Reshaping a nanobody against superoxide dismutase

The surface of superoxide dismutase that this nanobody covers is a helical stretch near the enzyme's C-terminus, flanked by loops. The helix presents charged and polar side chains, while one neighboring loop carries a proline and another is rich in glycine.

The target sequence is: MAETKLYVLEKLPYDLSALAPAISEQQLTLHYTKHHQAYVTGANAILEKLAKARRENTDLDMKATLKELSFHVGGYRLHALFWENLAPAGNGGGGEPQGALLKAINAEFGSSARFKKEFTQAALSTEGSGWAVLTYCMKTNRLLIMQIEKHNVNVIPGYRILMALDVWEHAYYLDYKNDRAKFIESFWTIVNWDEVNRRLVSHLKP

The nanobody starts as: DVQLQESGGGLVQAGGSLRLSCAASGSTSGISIMGWWRQAPGKEREFVARIWSDGSADLADSVKGRFTISIDSAENTLALQMNRLKPEDTAVYYCFAYKGVYYWGQGTQVTVSS

Modelled complex:
């Protein structure tokens, strides 16, 4: 019998202390080892449940099962993207967008400053548990900012995530308490613009 | 648009104190964060301290209890009071300001001898 293909928690691209002060070591440790891991574990449990039902030709409540799968897989993938588009401040993190990314930002938003203002407002105004993301669609050849609710609501088909910012309270409350604005200001010091640009470029060439 | 000039670096014996200053000029309205980073020879830049426009401050664990950050908002002058200095504090200290983008000073050398 074939074994179920399962997700694994990817290694962080940096040490647990590397994003301080924007994200403290304590905050990153909890976020990665507990929250991100829990999404991987939850997604895998559902994948195993689906595999079992297929082998045994038994029924599941598909509405409930797929809703939970979407949530956990979304949580897994969004956190992986989030860590990858961060880097230590002054060592790959911070600075300004460059290259193809800067050209696309200027074309869509008019300037990097205007883009950052809009993205900041999207992150600030995200209700409760969610994400602000920058996305790109190859078919429409444009950038959009989106607010993803939870991990799986308001995702637009064909738009690939270039940059993610987690604004769930678990992402910042230990360091910033209720002050999401300070968390967002600190986020700009650790954005890995090279990774965001790499993601864009990977979509520009067939 | 914002120019930053550090001063107050120098040579000091371990256990001593120094006070760094950073004067901001140009279009300084709207600066929301100011602070300090440092870079020791052969090492990556390391966060030292930052102060928000509301007066709250964050310090790196390695300097907590020894360094204090303050700002004179009337003069847009940032200060870093460094007490009980250690040889490991030896570095070039860079002032920064955030106003939608980051602005950096040219740095001032601090050398702590044993």

Residues are numbered sequentially along each chain, not by an antibody scheme. All structures here are computer models, and every effect on binding is predicted by evaluating them, not measured.

At the outset, the nanobody's framework residue Phe47 rests against the target's Pro21. So does Arg50 of CDR2, which also hydrogen bonds to the target's Tyr176 and Ser186. Further along CDR2, Trp52 lies against the target's Lys182 and Glu185, while Asp54 forms a salt bridge and Ser56 a hydrogen bond with that lysine. In CDR3, Val101 meets the target's Glu96 and Tyr102 its Thr189. Each mutant is compared with the parent sequence, meaning the best design so far.

The first mutant, Y98K in CDR3, is predicted to be harmful. The nanobody's Tyr98 only grazes the target's Glu185 and Trp188, yet with lysine the model cannot place the nanobody reliably. A positive charge near a glutamate might seem attractive, but it apparently does not make up for the lost ring. The parent sequence stays.

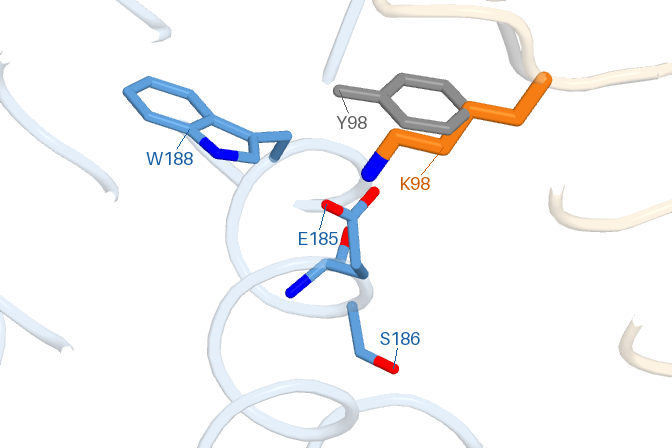
Y98K is overlaid on the parent's pose near Glu185, Ser186 and Trp188, with the old side chain gray, the new one orange and target residues blue. Only one of the repeated predictions is pictured each time, with dashes for its possible hydrogen bonds; a bond that most other predictions lack is treated as absent in the text.

Combining I33L in CDR1 with S56I in CDR2 is also predicted to be harmful. Ile33 has only a glancing contact with the target's Glu185, whereas Ser56 hydrogen bonds to its Lys182. Isoleucine has no hydroxyl to keep that bond, which may be why no dependable binding geometry emerges, although either change could be responsible.

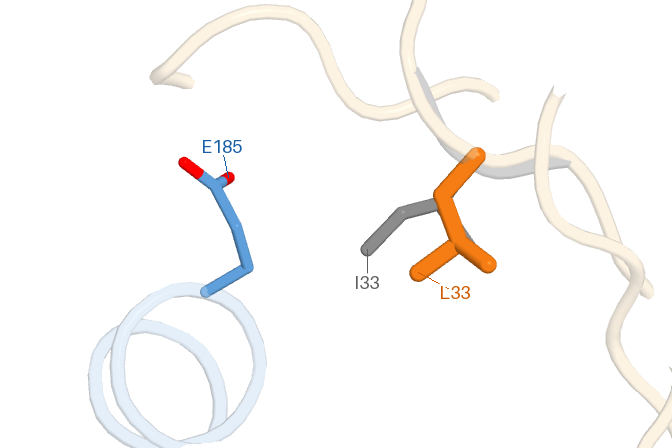
I33L is overlaid on the parent's pose beside the target's Glu185.

For W52D in CDR2 with G100E in CDR3, the prediction is again harmful, and the nanobody's position becomes uncertain. Trp52 lays a broad ring against the target's Lys182 and Glu185, while Gly100 just brushes Lys116. Both new acids could in principle pair with a lysine, but aspartate gives up the ring and may be repelled by Glu185. Neither change is kept.

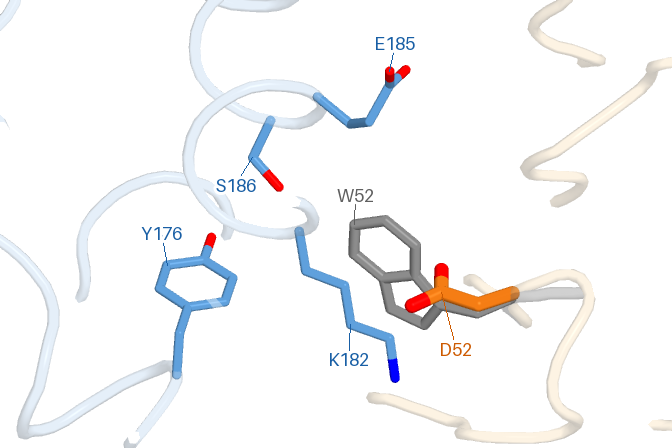
W52D is overlaid on the parent's pose among the target's Tyr176, Lys182, Glu185 and Ser186.

The CDR3 pair V101R and Y102F is predicted to be helpful. Arg101 lies against the target's Glu96 as valine did, now with a complementary charge, though no salt bridge appears. Phe102 keeps the contact with the target's Thr189 and adds Ala89, whose methyl group plausibly suits a ring without a hydroxyl. The credit cannot be divided, and both changes enter the parent sequence.

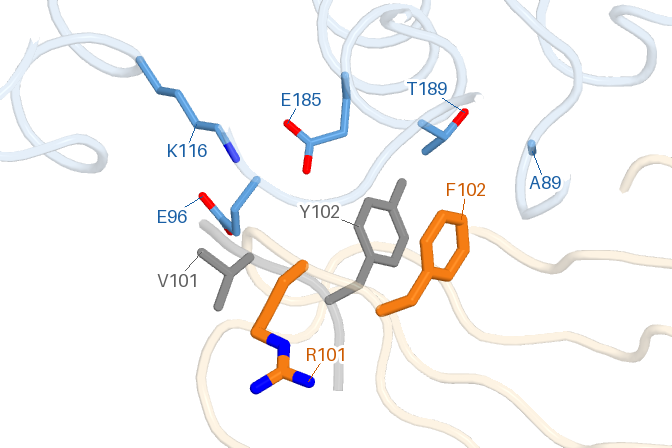
V101R and Y102F are shown with the target's Ala89, Glu96, Lys116, Glu185 and Thr189.

R50K, in CDR2, is predicted to be very harmful. The parent's Arg50 rests on the target's Pro21 and hydrogen bonds to its backbone, as well as to Tyr176 and Ser186. Lysine preserves the charge, but the model finds no convincing placement. A single amino group probably cannot reach the several partners that arginine's flat guanidinium group serves at once. Arginine stays.

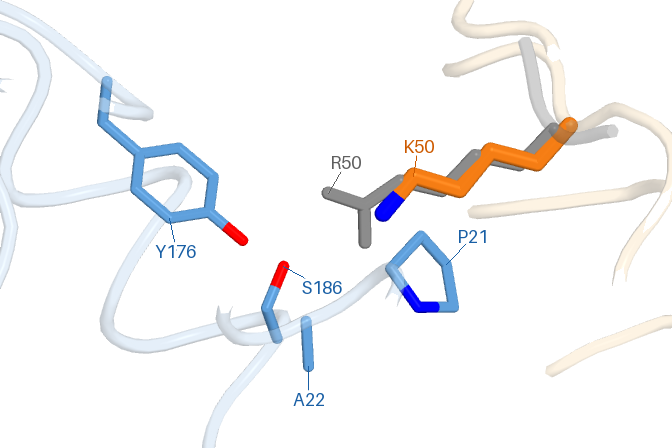
R50K is shown with the target's Pro21, Ala22, Tyr176 and Ser186.

A mutant carrying S32D in CDR1 and Y98G in CDR3 is predicted to be strongly harmful. In the present parent, Ser32 touches and hydrogen bonds to the target's Glu185, and Tyr98 sits against Glu185 and Thr189. Aspartate would bring like charges together, and glycine removes a whole side chain. Either could explain why the complex is no longer well defined.

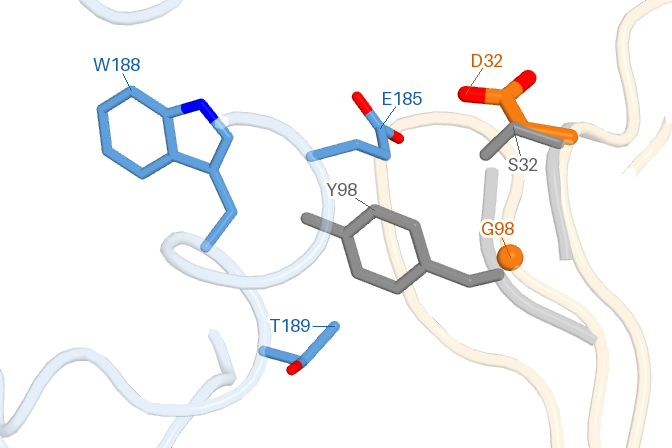
S32D and Y98G are overlaid on the parent's pose near the target's Glu185, Trp188 and Thr189.

Pairing W52Q in CDR2 with R101Y in CDR3 is likewise predicted to be very harmful, and leaves no trustworthy model of the complex. Glutamine offers the target's Lys182 and Glu185 hydrogen bonding groups, but much less surface than tryptophan. Tyrosine, meanwhile, removes the positive charge beside the target's Glu96. The two effects cannot be separated.

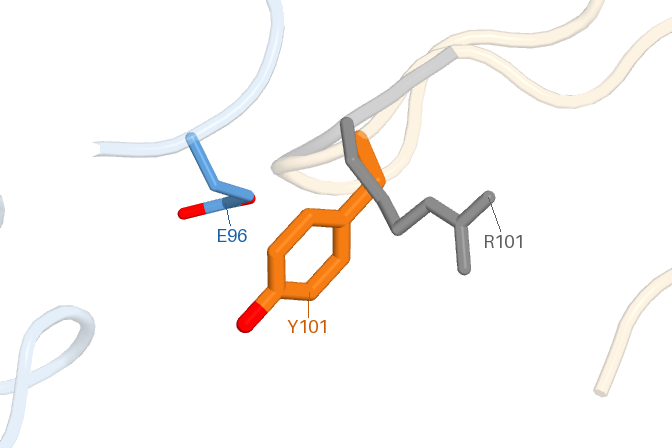
R101Y is overlaid on the parent's pose beside the target's Glu96.

Together, D54S in CDR2 and Y98R in CDR3 are predicted to be severely harmful. Serine cannot form the salt bridge that Asp54 makes with the target's Lys182. Arginine replaces the ring against the target's Glu185 and Thr189 with a flexible, charged chain, much as lysine did earlier. The nanobody again lacks a reliable position.

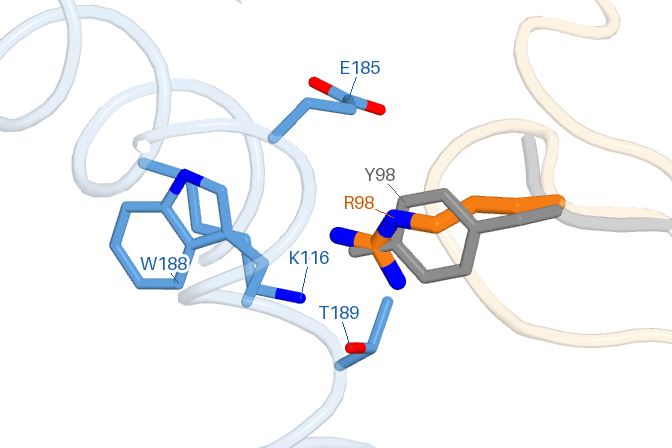
Y98R is overlaid on the parent's pose among the target's Lys116, Glu185, Trp188 and Thr189.

I33E in CDR1 with R50P in CDR2 is predicted to be highly harmful. Glutamate puts an acid where Ile33 skims the target's Glu185. Proline can make none of arginine's hydrogen bonds to the target's Pro21, Tyr176 and Ser186, and may distort the strand. Since even lysine is poorly tolerated there, losing Arg50 could alone account for the unresolved docking.

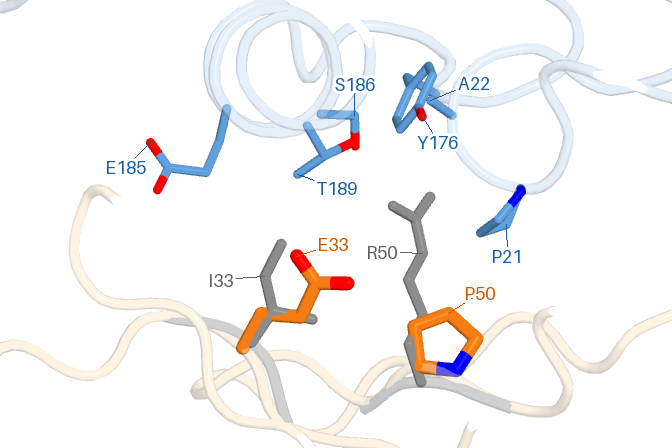
I33E and R50P are overlaid on the parent's pose near the target's Pro21, Tyr176, Glu185 and Ser186.

The prediction for Y98M with F102Y, both in CDR3, is very harmful, with no settled binding geometry. Methionine is hydrophobic, but lacks the rigid face that Tyr98 presents to the target's Glu185 and Thr189. Tyrosine at 102 restores a hydroxyl near the target's Ala89. The starting design docks with that tyrosine, so suspicion leans toward methionine, without proof.

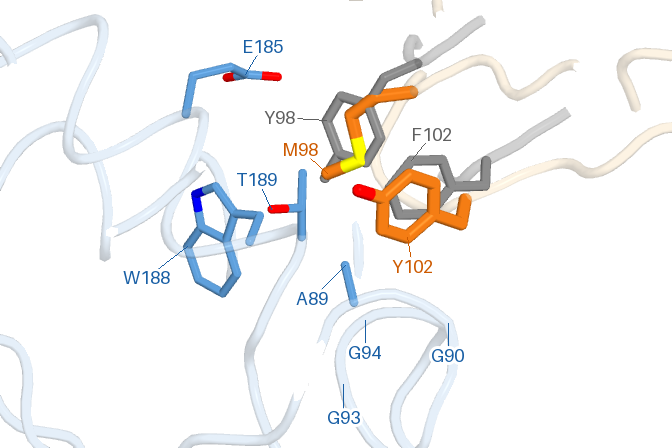
Y98M and F102Y are shown with the target's Ala89, Gly90, Glu185, Trp188 and Thr189.

Y98F alone is predicted to be very helpful. Without its hydroxyl, the ring keeps the target's Thr189 and trades Glu185 for Trp188, an aromatic partner. Elsewhere, the nanobody's Ile33 closes against Glu185 and its Phe102 reaches the target's Gly90. The likely lesson is that this site suits a nonpolar ring, which lets neighboring residues settle closer. Phe98 joins the parent sequence.

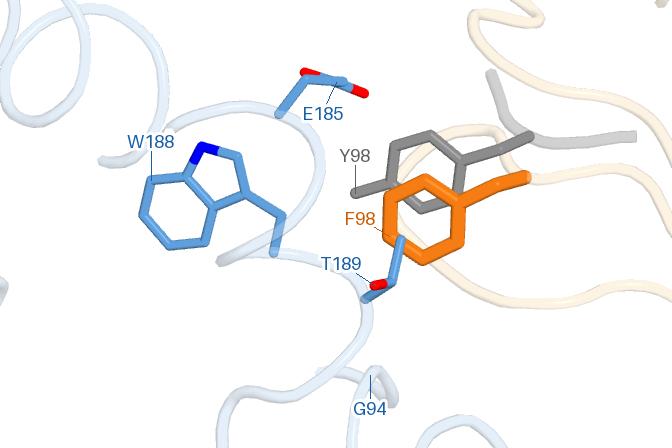
Y98F is shown with the target's Gly94, Glu185, Trp188 and Thr189.

D54S in CDR2, this time with F102L in CDR3, is predicted to be strongly harmful. Ser54 has no consistent contact in place of the salt bridge to the target's Lys182. Leu102 retains the target's Ala89 and Thr189 but loses Gly90, which the nanobody's Trp104 now touches. The nanobody's Glu44 also comes near the target's Asp15, a pairing of like charges. These shifts suggest a less favorable seating, and the parent sequence stands.

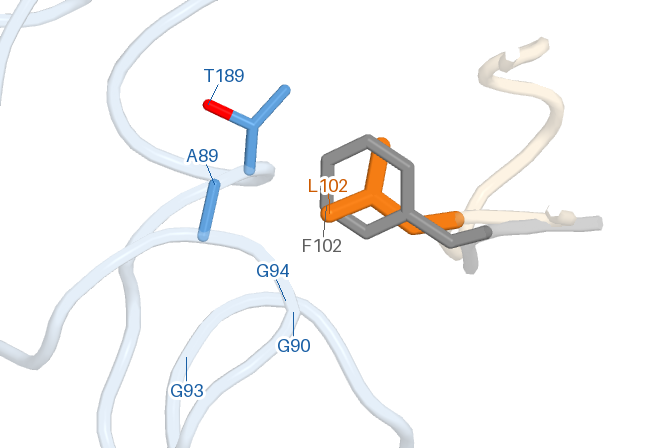
F102L is shown with the target's Ala89, Gly90, Gly93, Gly94 and Thr189.

Making I33L in CDR1 alongside F102Y in CDR3 is predicted to be very harmful too. Leucine, branched differently from isoleucine, does not hold the contact with the target's Glu185. Tyr102 keeps the target's Thr189 but loses Ala89 and Gly90, perhaps because its hydroxyl fits poorly against that loop. Both changes cost contacts, so neither can be singled out.

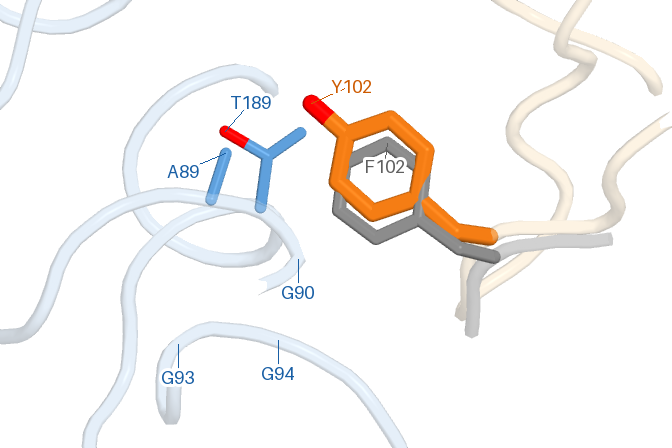
F102Y is shown with the target's Ala89, Gly90, Gly93, Gly94 and Thr189.

S32T in CDR1 plus F98L in CDR3 is predicted to be severely harmful, and the model cannot dock this mutant with confidence. Threonine retains a hydroxyl for the target's Glu185, but its extra methyl group may crowd the site. Leucine lacks the flat ring that meets the target's Trp188 and Thr189. As with methionine, the result hints that hydrophobicity alone is insufficient at 98.

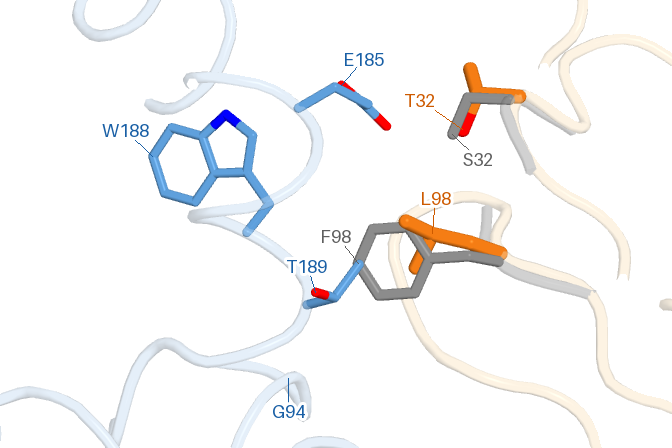
S32T and F98L are overlaid on the parent's pose near the target's Gly94, Glu185, Trp188 and Thr189.

On its own, D54G in CDR2 is predicted to be very harmful. The salt bridge to the target's Lys182 is forfeited, and the nanobody has no clear placement. Glycine may also loosen the loop, but both mutants with serine here fare badly too, which points to the value of the acid. Asp54 stays.

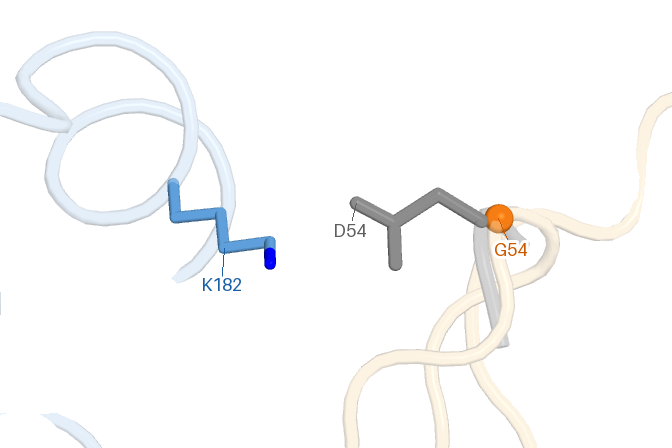
D54G is overlaid on the parent's pose beside the target's Lys182.

The mutant with W52F in CDR2 and G100N in CDR3 is predicted to be helpful. Phenylalanine preserves tryptophan's contacts with the target's Lys182 and Glu185. Where the backbone of Gly100 hydrogen bonded to the target's Lys116, Asn100 touches and hydrogen bonds to Glu96. The nanobody's Ser32 and Ile33 lose their hold on Glu185. The new polar contact may outweigh that loss, though neither change is tested alone. Both pass into the parent sequence.

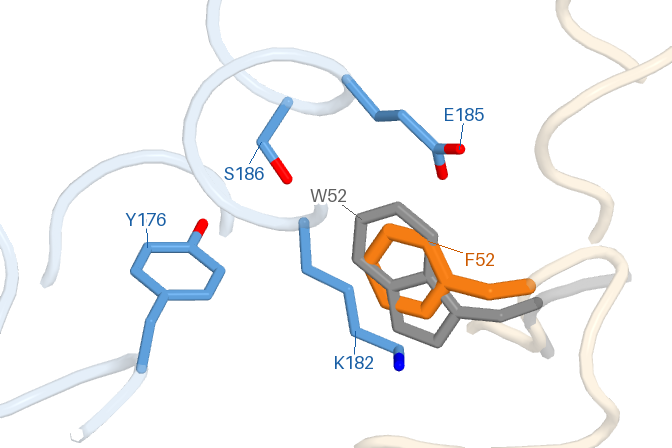
W52F is shown with the target's Tyr176, Lys182, Glu185 and Ser186.

F52S, at the same CDR2 position, is predicted to be highly harmful. Serine is probably too small to cover the target's Lys182 and Glu185, and the pose becomes unreliable. Taken with the aspartate and glutamine mutants, this suggests that the carbon stems of those charged residues favor an aromatic face over a polar partner. Phenylalanine remains.

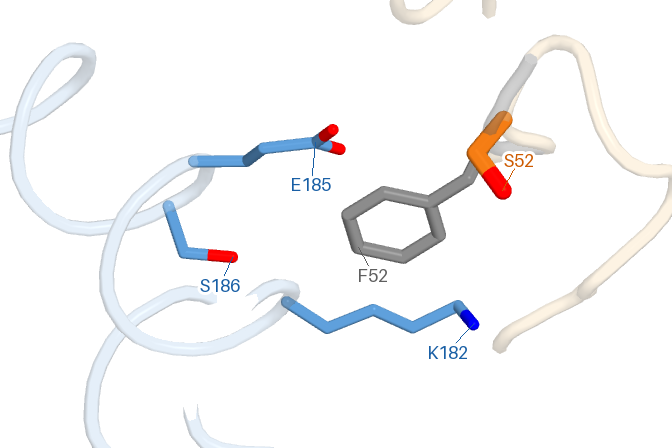
F52S is overlaid on the parent's pose near the target's Lys182, Glu185 and Ser186.

Restoring tyrosine in CDR3 with F98Y is predicted to be harmful. Tyr98 keeps the target's Gly94 and Thr189 and gains hydrogen bonds to the backbone of Gly95 and Trp188. However, the ring no longer nestles against Trp188, and the nanobody's Arg101 loses the target's Glu96. The added bonds apparently do not repay the lost packing, so Phe98 is retained.

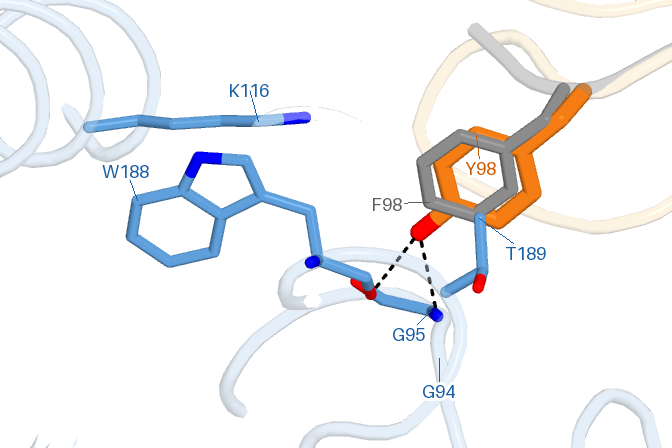
F98Y is shown with the target's Gly94, Gly95, Lys116, Trp188 and Thr189.

The best design carries W52F, Y98F, G100N, V101R and Y102F. It is predicted to be a large improvement on the start, with a confidently modelled interface.

Its sequence is: DVQLQESGGGLVQAGGSLRLSCAASGSTSGISIMGWWRQAPGKEREFVARIFSDGSADLADSVKGRFTISIDSAENTLALQMNRLKPEDTAVYYCFAFKNRFYWGQGTQVTVSS

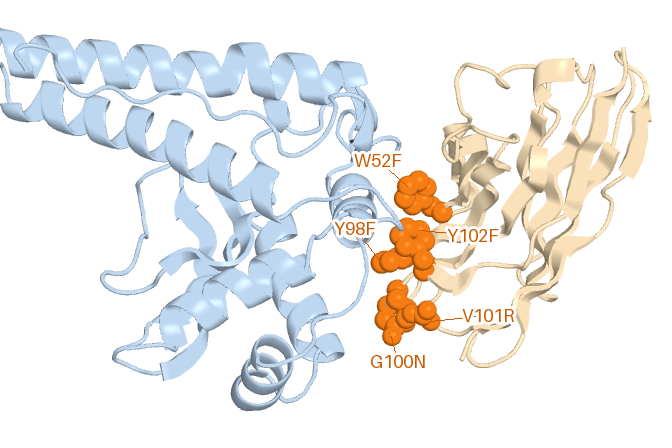
The whole final complex shows the target in pale blue and the nanobody in pale orange, with side chains that differ from the start as orange spheres.

Against this target, the predictions favor three aromatic rings and a precise polar anchor. Phenylalanine at nanobody position 98 meets the target's Gly94, Trp188 and Thr189, and another at 102 covers Ala89, Gly90, Gly94 and Thr189. Position 52 needs a ring, phenylalanine or tryptophan, across the target's Lys182 and Glu185. The anchor is Arg50, which hydrogen bonds to the target's Tyr176 and Ser186 and joins the framework's Trp37 and Phe47 around Pro21.

Around these, the models favor polar partners: Asn100 and Arg101 for the target's Glu96, the backbone of Lys99 for its Lys116, and Ser56 for its Lys182. Aspartate is also preferred at 54, with a caveat: the final model shows it near the target's like-charged Asp179, without the earlier salt bridge. The predictions argue against replacing Arg50, even with lysine, against small or polar residues at 52, against nonaromatic residues at 98, and against a hydroxyl on the ring at 98 or, less certainly, at 102.